Designing a minibinder against a NifU family protein

The surface this binder covers is a largely helical face of a NifU family protein from a Streptosporangiales bacterium. It mixes nonpolar and polar side chains and takes in some neighbouring loop residues. The binder is a helical miniprotein of 93 residues.

Target sequence: MKPSQAELDDLLAPMREALRADGADVEVLDWDDQSLSVRLVLESVDCEECVLPRASLEQTMLTMLQPGYTGLQDVRLTDPRESGSRA

Starting binder sequence: QQQQEEEEEFLAAAMNIMRYLFESGDIEALFEFIEEVLEEVFPEDKSEKARKSLARWIQLLLQAAAPNAKDDEIRRQAFAPAIDHLKAFLERR

Folding the sequences together gives this model.
């Protein structure tokens, strides 16, 4: 019972609009009945303070999506700000 | 020795008004009120972009919760973390 890609894109649209106003975005990596994995895109970010920390974004997305994403229990955001690209 | 009682009283009253506006369903008034609250507590120039961006994030949280306003727990989960982050970010220390 996972949403279709089109349904997921509709559910994410308000969040993407807010992120794009700050020069950021999200990219969907994968999703199923209970979980969503996304990556935070920061290529053109103008205001680093404007983009919430990873945990807050994950909680915001979970709350934002649950009304239309029945059964969603977990959102995992891959956040380049946490220096995960370096060892 | 910071005297923040006036700011805390202001924020507490503002949160009560935001809750009433949210429950009334007047979402446009709620978003305008949130922006006014943020303007009141932000220092002038340095944080204007952050203030506007945070108001949009609070708008997103409240819009996501509005279709299911019957569930206060979902609304609290959306509201509390953003408000706590806002308070910590906006304090002028």
């Amino acid at each position: 019972m996972k949403p279709s890609q089109a349904e997921l894109d509709d559910l994410l649209a308000p969040m993407r609009e807010a992120l794009r106003a700050d020069g950021a975005d999200v990219e969907v990596l994968d999703w199923d009945d209970q979980s969503l994995s996304v990556r935070l895109v920061l290529e053109s970010v103008d205001c680093e303070e404007c983009v919430l920390p990873r945990a807050s974004l994950e909680q915001t997305m979970l709350t934002m999506l649950q009304p239309g994403y029945t059964g969603l229990q977990d959102v995992r955001l891959t956040d380049p700000r946490e220096s995960g690209s370096r060892a | 020795q910071q005297q923040q009682e006036e700011e805390e009283e202001f924020l507490a009253a503002a949160m009560n008004i935001m809750r009433y506006l949210f429950e009334s369903g007047d979402i446009e008034a709620l978003f305008e009120f949130i922006e006014e609250v943020l303007e009141e507590v932000f220092p002038e120039d340095k944080s204007e972009k952050a203030r506007k961006s945070l108001a949009r994030w609070i708008q997103l949280l409240l819009q996501a919760a509005a279709p299911n306003a019957k569930d206060d727990e979902i609304r609290r989960q959306a509201f509390a973390p953003a408000i706590d982050h806002l308070k910590a970010f906006l304090e002028r220390r």

All structures and outcomes here are computed, and none has been checked by experiment. Each mutant is built on the incumbent, the best design up to that point, and compared with it. The first incumbent is the starting binder, which has no reliably modelled position on the target. Substitutions always refer to the binder.

What does K49R/P81T do to the starting binder?

The modelled interaction gets stronger, and this mutant becomes the incumbent. The binder now settles in a definite position. R49, in its third helix, forms a salt bridge with target D46, hydrogen bonds to the backbone of target A21 and rests against target C47. T81, in the fourth helix, meets target Q59. Arginine can donate hydrogen bonds in more directions than lysine, and removing a proline may steady the fourth helix, so either substitution could be responsible.

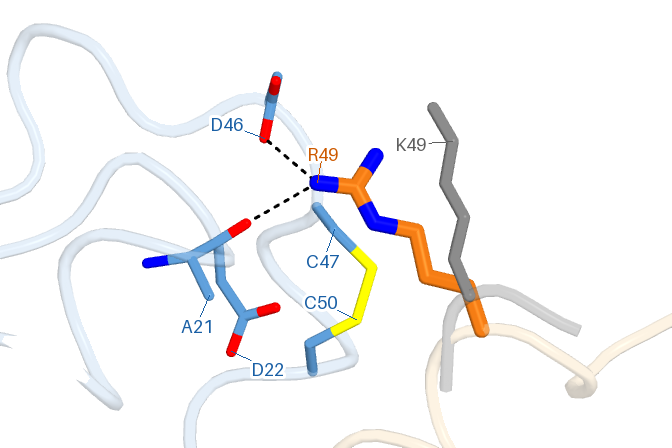
K49R near target A21, D22, D46, C47 and C50, with the old side chain in gray, the new one in orange and target residues in blue. Throughout, dashed lines are the polar contacts of just the one model drawn; some don't hold up in repeat predictions, and the text doesn't count them.

How does A50P/A55F, a pair in the third helix, fare?

It is predicted to stabilize the complex, and both substitutions are kept. Binder A50 touched only target E49, whereas P50 also lies against target C47 and C50. Binder S53 gains a hydrogen bond to the backbone of target C50. Proline is often comfortable near the start of a helix, and its ring may suit this cysteine-bearing patch. Position 55 has no lasting contact as either alanine or phenylalanine, though an indirect contribution remains possible.

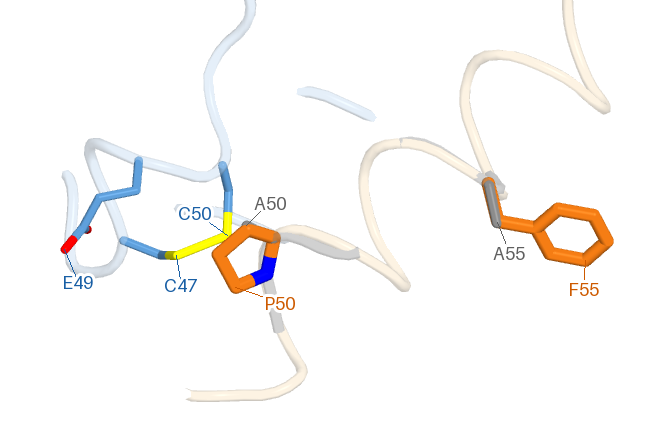
A50P and A55F, shown with target C47, E49 and C50.

What happens with P50L/L60E?

This mutant scores far below the incumbent and is discarded. The binder no longer has a dependable placement. It gives up the proline ring that sat against target C47, E49 and C50, and it puts a charge where binder L60 met the nonpolar target M64. Either could plausibly cost the fit.

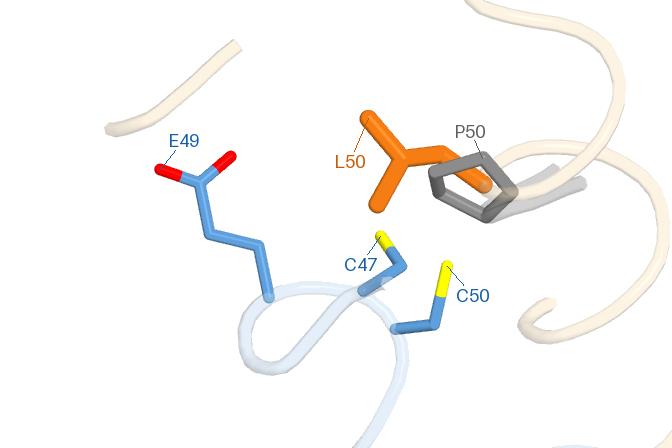
P50L beside target C47, E49 and C50.

And P50N/L60I, at the same positions?

The modelled interaction gets much weaker, again without a trustworthy arrangement, so the incumbent stands. Isoleucine keeps position 60 nonpolar, so charge there cannot explain both results. Loss of P50 is common to them, but the branching of isoleucine close to the backbone could also spoil the fit against target M64.

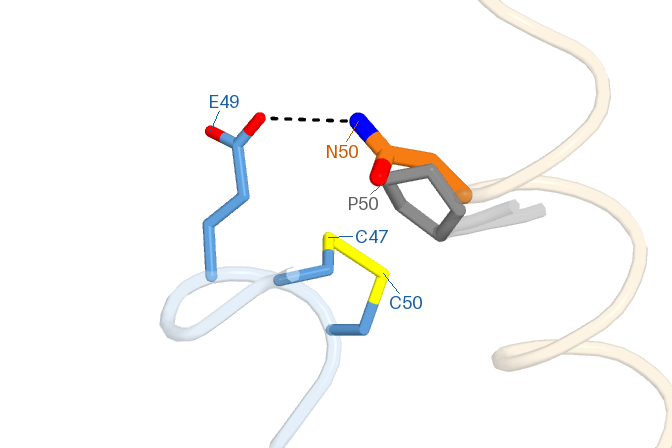
P50N beside target C47, E49 and C50.

Does K46S, in a binder loop, matter?

It is predicted to be tolerated, with no real gain, and is not adopted. Neither lysine nor serine holds a contact with the target here, which probably explains the indifference. A salt bridge appears between binder R56 and target D22 without shifting the outcome.

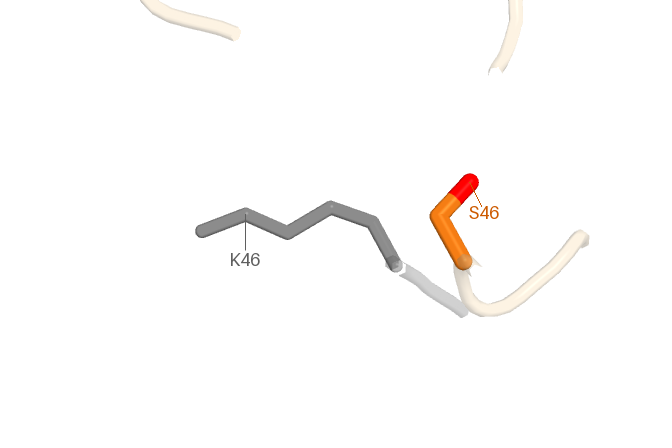
K46S, with no target residue close enough to be drawn.

What comes of I74F/H85Y in the fourth helix?

The pair is expected to hurt and is left behind. Binder I74 only grazed target T63 and P67, and F74 sits more fully against P67. Y85 keeps the histidine's contacts with target L52, S56 and T60, adding a hydrogen bond to the S56 backbone. Binder R56 and L60 also gain contacts, while T81 loses target Q59. The larger rings may displace the helix, but the contacts alone do not account for the decline.

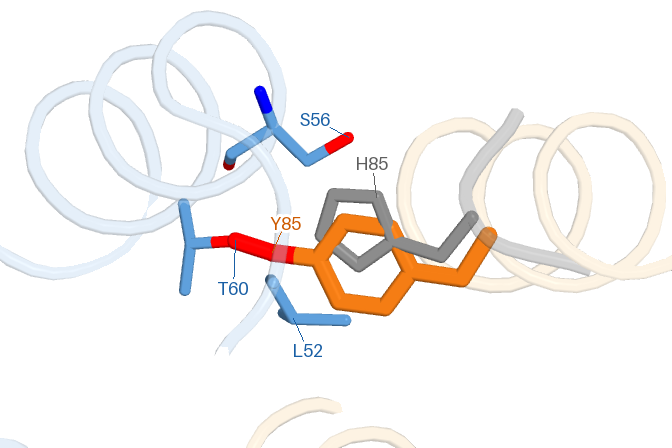
H85Y with target L52, S56 and T60.

How does R49Y/L60M compare with the incumbent?

It is predicted to destabilize the complex severely, and it is dropped. No clear binding arrangement survives. Tyrosine cannot reproduce the salt bridge from binder R49 to target D46, a likely cost beside an acidic loop. Methionine also replaces the leucine facing target M64, however, so the blame cannot be assigned to position 49 alone.

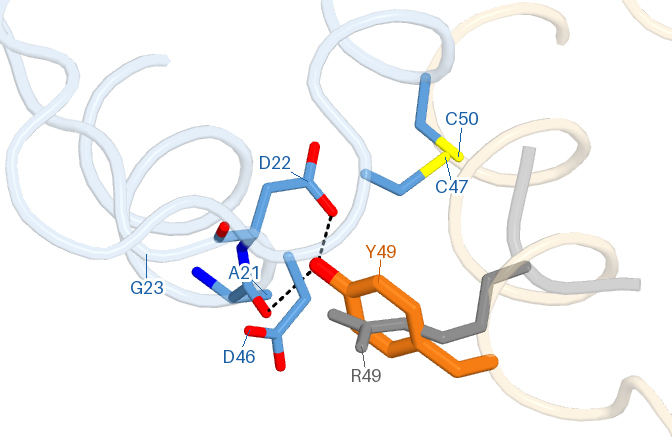
R49Y near target A21, D22, D46, C47 and C50.

What is the effect of S53I/I74M?

The modelled interaction weakens sharply and its geometry becomes uncertain, leaving the incumbent in place. Binder S53 nestled against target C50, hydrogen bonding to its backbone and to target D22. Isoleucine is bulkier and has no hydroxyl for those bonds. Since binder I74 merely brushed target T63 and P67, the serine is the likelier loss, although it is not tested alone.

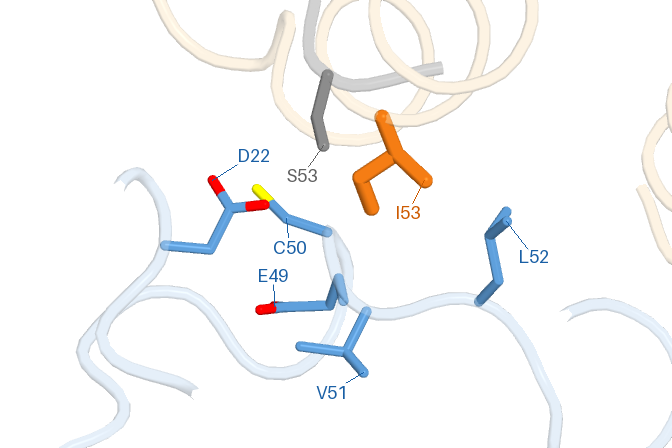
S53I, laid onto the earlier design's pose, with target D22, E49, C50, V51 and L52.

Where does L61N/T81V land?

It scores below the incumbent and is not retained. Binder L61 lay against target T60 and T63, which the shorter, polar asparagine hardly reaches. V81 keeps the threonine's contact with target Q59, and the R56 bridge to target D22 appears again. Thinner nonpolar packing at position 61 is a reasonable explanation, though losing the hydroxyl at 81 may contribute.

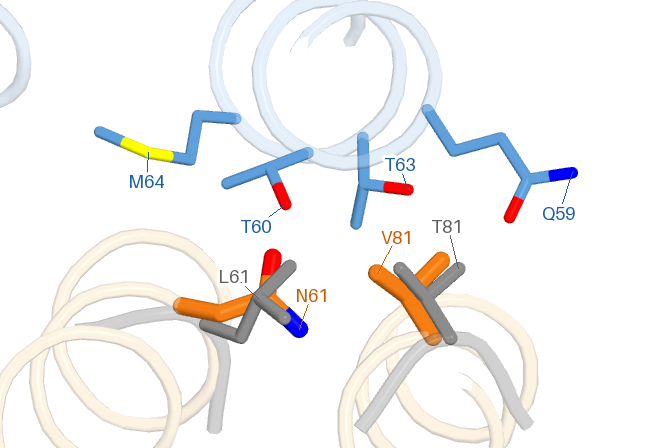
L61N and T81V with target Q59, T60, T63 and M64.

What does Q77L/A78F bring?

The predicted effect is about neutral, so the incumbent is unchanged. Binder Q77 trades its hydrogen bond to target T63 for a leucine's nonpolar contact. F78 reaches target T63, M64 and P67, where alanine just skimmed T63, and binder R56 and L60 pick up contacts too. The lost bond may offset the added packing. In any case, a broader interface does not automatically score higher.

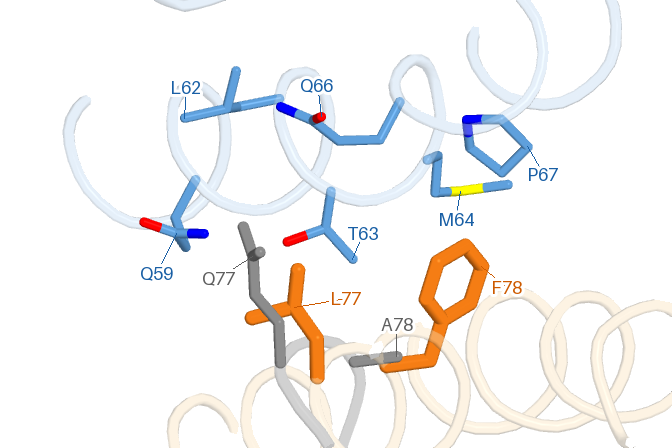
Q77L and A78F with target Q59, T63, M64 and P67.

How does the complex respond to L61F/R92E?

The pair is predicted to be highly damaging and is rejected. F61 meets the same target T60 and T63 as the leucine did, but neighbouring binder L60 loses target M64. Late in the fourth helix, R92 rested on target P53, which E92 scarcely touches. The ring may crowd its neighbour, and the glutamate may be unwelcome on an already acidic target. The two effects cannot be separated.

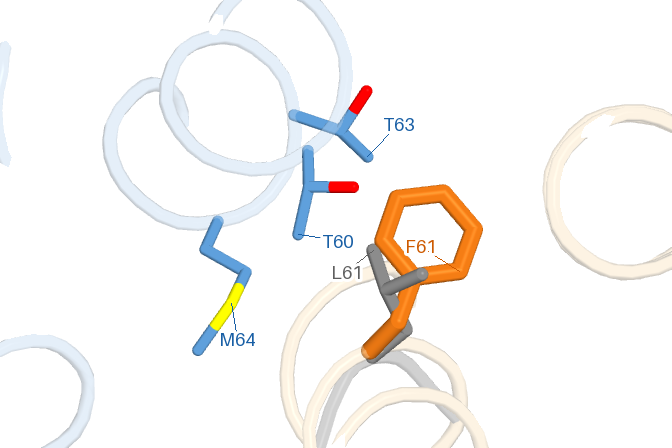
L61F with target T60, T63 and M64.

What follows from L54S alone?

It scores far below the incumbent, with no convincing placement on the target, and leucine stays. Binder L54 had only a glancing contact with target L52, too little to explain so large a fall. It may instead support the binder's own helical packing, a job for which a small polar serine is poorly suited.

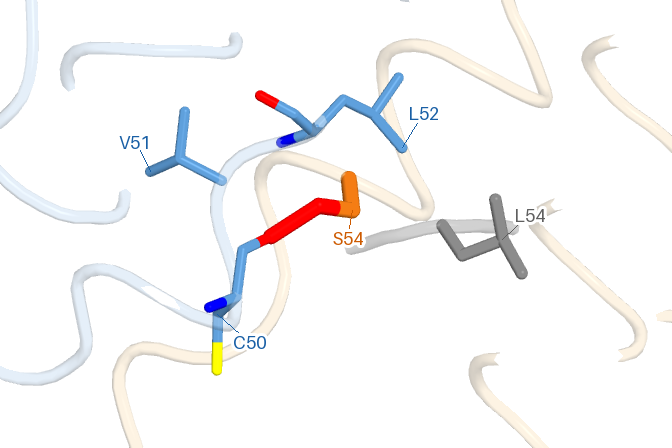
L54S near target C50, V51 and L52.

What about H85V on its own?

This substitution is predicted to be advantageous and gives a new incumbent. Valine keeps the contact with target L52 but gives up target S56 and the hydrogen bond to target T60. Meanwhile binder T81 reaches target T63, F89 reaches target C50, and R56 bridges to target D22. A compact nonpolar residue may let the fourth helix seat better. That reading also fits the lower score of the mutant carrying the bulky Y85.

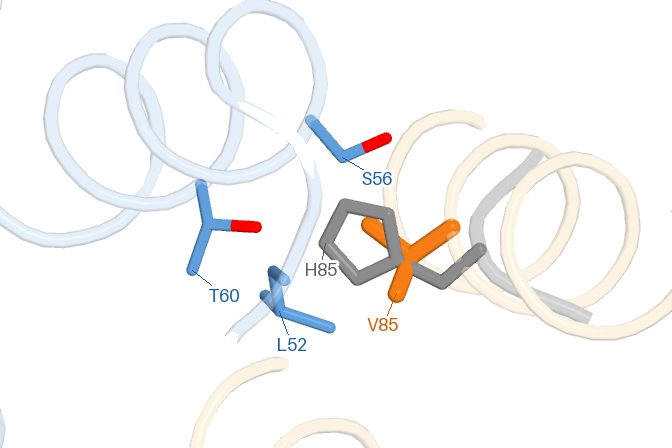
H85V with target L52, S56 and T60.

What does A64H/F89Q change?

The modelled interaction gets stronger, and both substitutions are carried forward. In the third helix, binder A64 made only light contact with target M64. H64 lies against target M64 and P67 and hydrogen bonds to the backbone of target T63. In the fourth helix, Q89 retains target L52 but loses the phenylalanine's contact with target C50. Binder L60, T81 and D84 gain target P14, T60 and Q59, respectively. The histidine's reach is an appealing explanation, but the credit belongs to the pair.

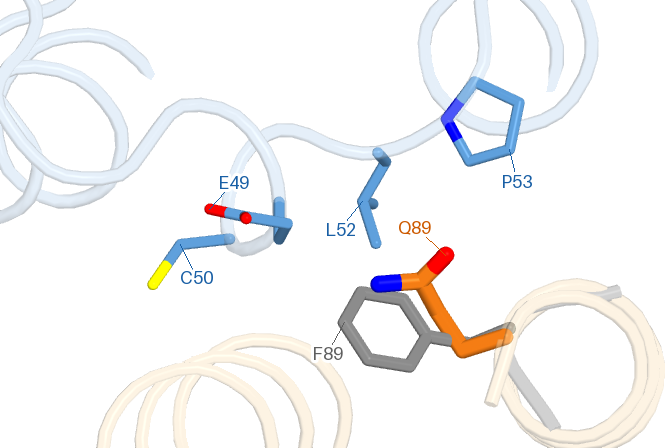
F89Q with target E49, C50, L52 and P53.

How does P50L/S53K turn out?

It is expected to hurt badly and is set aside. L50 loses the proline's contact with target C47 and only brushes target E49 and C50. K53 makes a salt bridge with target D22 but forfeits the serine's hydrogen bond to the target C50 backbone. Binder R49 loses the bridge it has by now formed to D22, and R56 and Q89 lose target A18 and L52. Lysine may simply be competing for an acid that the arginines already serve, in a space better suited to small residues.

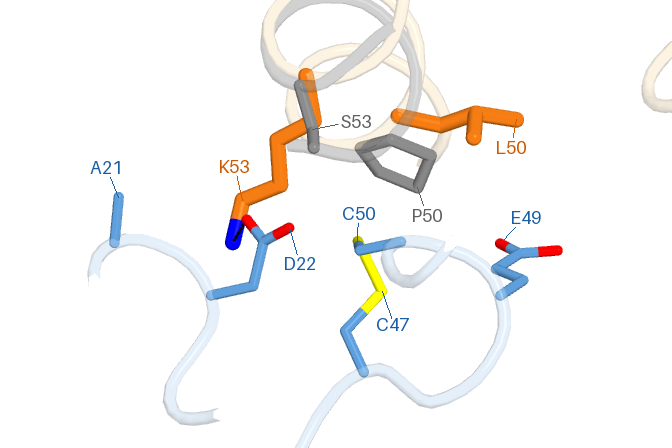
P50L and S53K with target A21, D22, C47, E49 and C50.

What is the result of L60F/T81D?

The pair is predicted to destabilize the complex, and the incumbent is retained. F60 adds target A18 to the leucine's contacts with P14, M15 and M64. D81 still hydrogen bonds to target T63 but lacks the threonine's packing against Q59, T60 and T63. Other contacts shuffle: binder W57 leaves target T60 and bonds to D22, while R49 loses its D22 bridge. The bigger ring may shift the third helix, or the lost threonine packing may be the main cost.

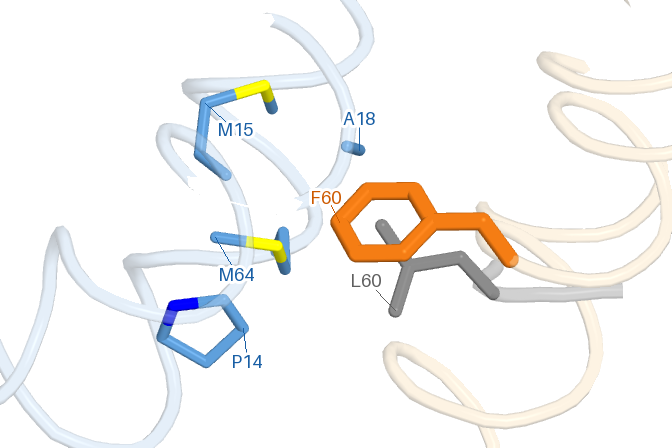
L60F with target P14, M15, A18 and M64.

Which design is best overall?

It is the starting binder with K49R/A50P/A55F/A64H/P81T/H85V/F89Q. It scores far above the start and has a confidently modelled interface.

Final binder sequence: QQQQEEEEEFLAAAMNIMRYLFESGDIEALFEFIEEVLEEVFPEDKSERPRKSLFRWIQLLLQHAAPNAKDDEIRRQAFATAIDVLKAQLERR

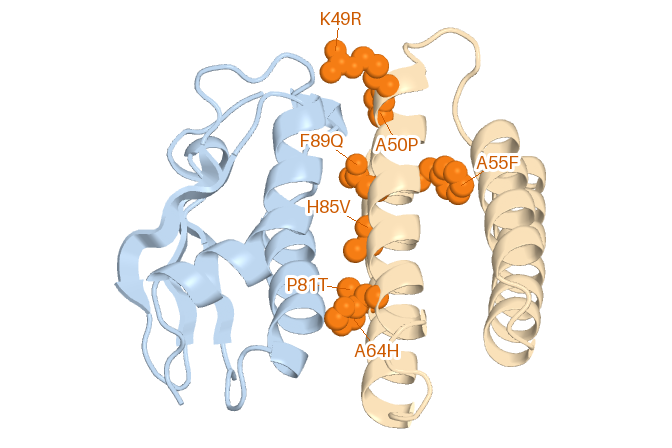
The final complex, with the target in pale blue, the binder in pale orange and side chains that differ from the start as orange spheres.

What does this target want from a binder?

The predictions favor arginines at binder 49 and 56 facing target D22, with R49 also reaching D46. Between them they favor compact residues against the target's cysteines: proline at 50 and a hydrogen-bonding serine at 53. Binder W57, never varied, covers the nonpolar centre around target M15, A18, L19, L52 and L57. Leucines at 60 and 61 and histidine at 64 extend that cover over target M64 and its neighbours. On the fourth helix, the favored set is threonine at 81 against target Q59, T60 and T63, with a small nonpolar valine at 85 and glutamine at 89 beside target L52. R92 holds target P53 and the V51 backbone, despite a like charge nearby at target R81.

The predictions argue against serine in place of L54, and against mutants that replace R49, P50, L60 or L61, enlarge S53, or put an acid at 81 or 92. Those warnings, apart from the one for L54, rest on paired substitutions. Extra bulk or extra contacts alone are not expected to improve binding.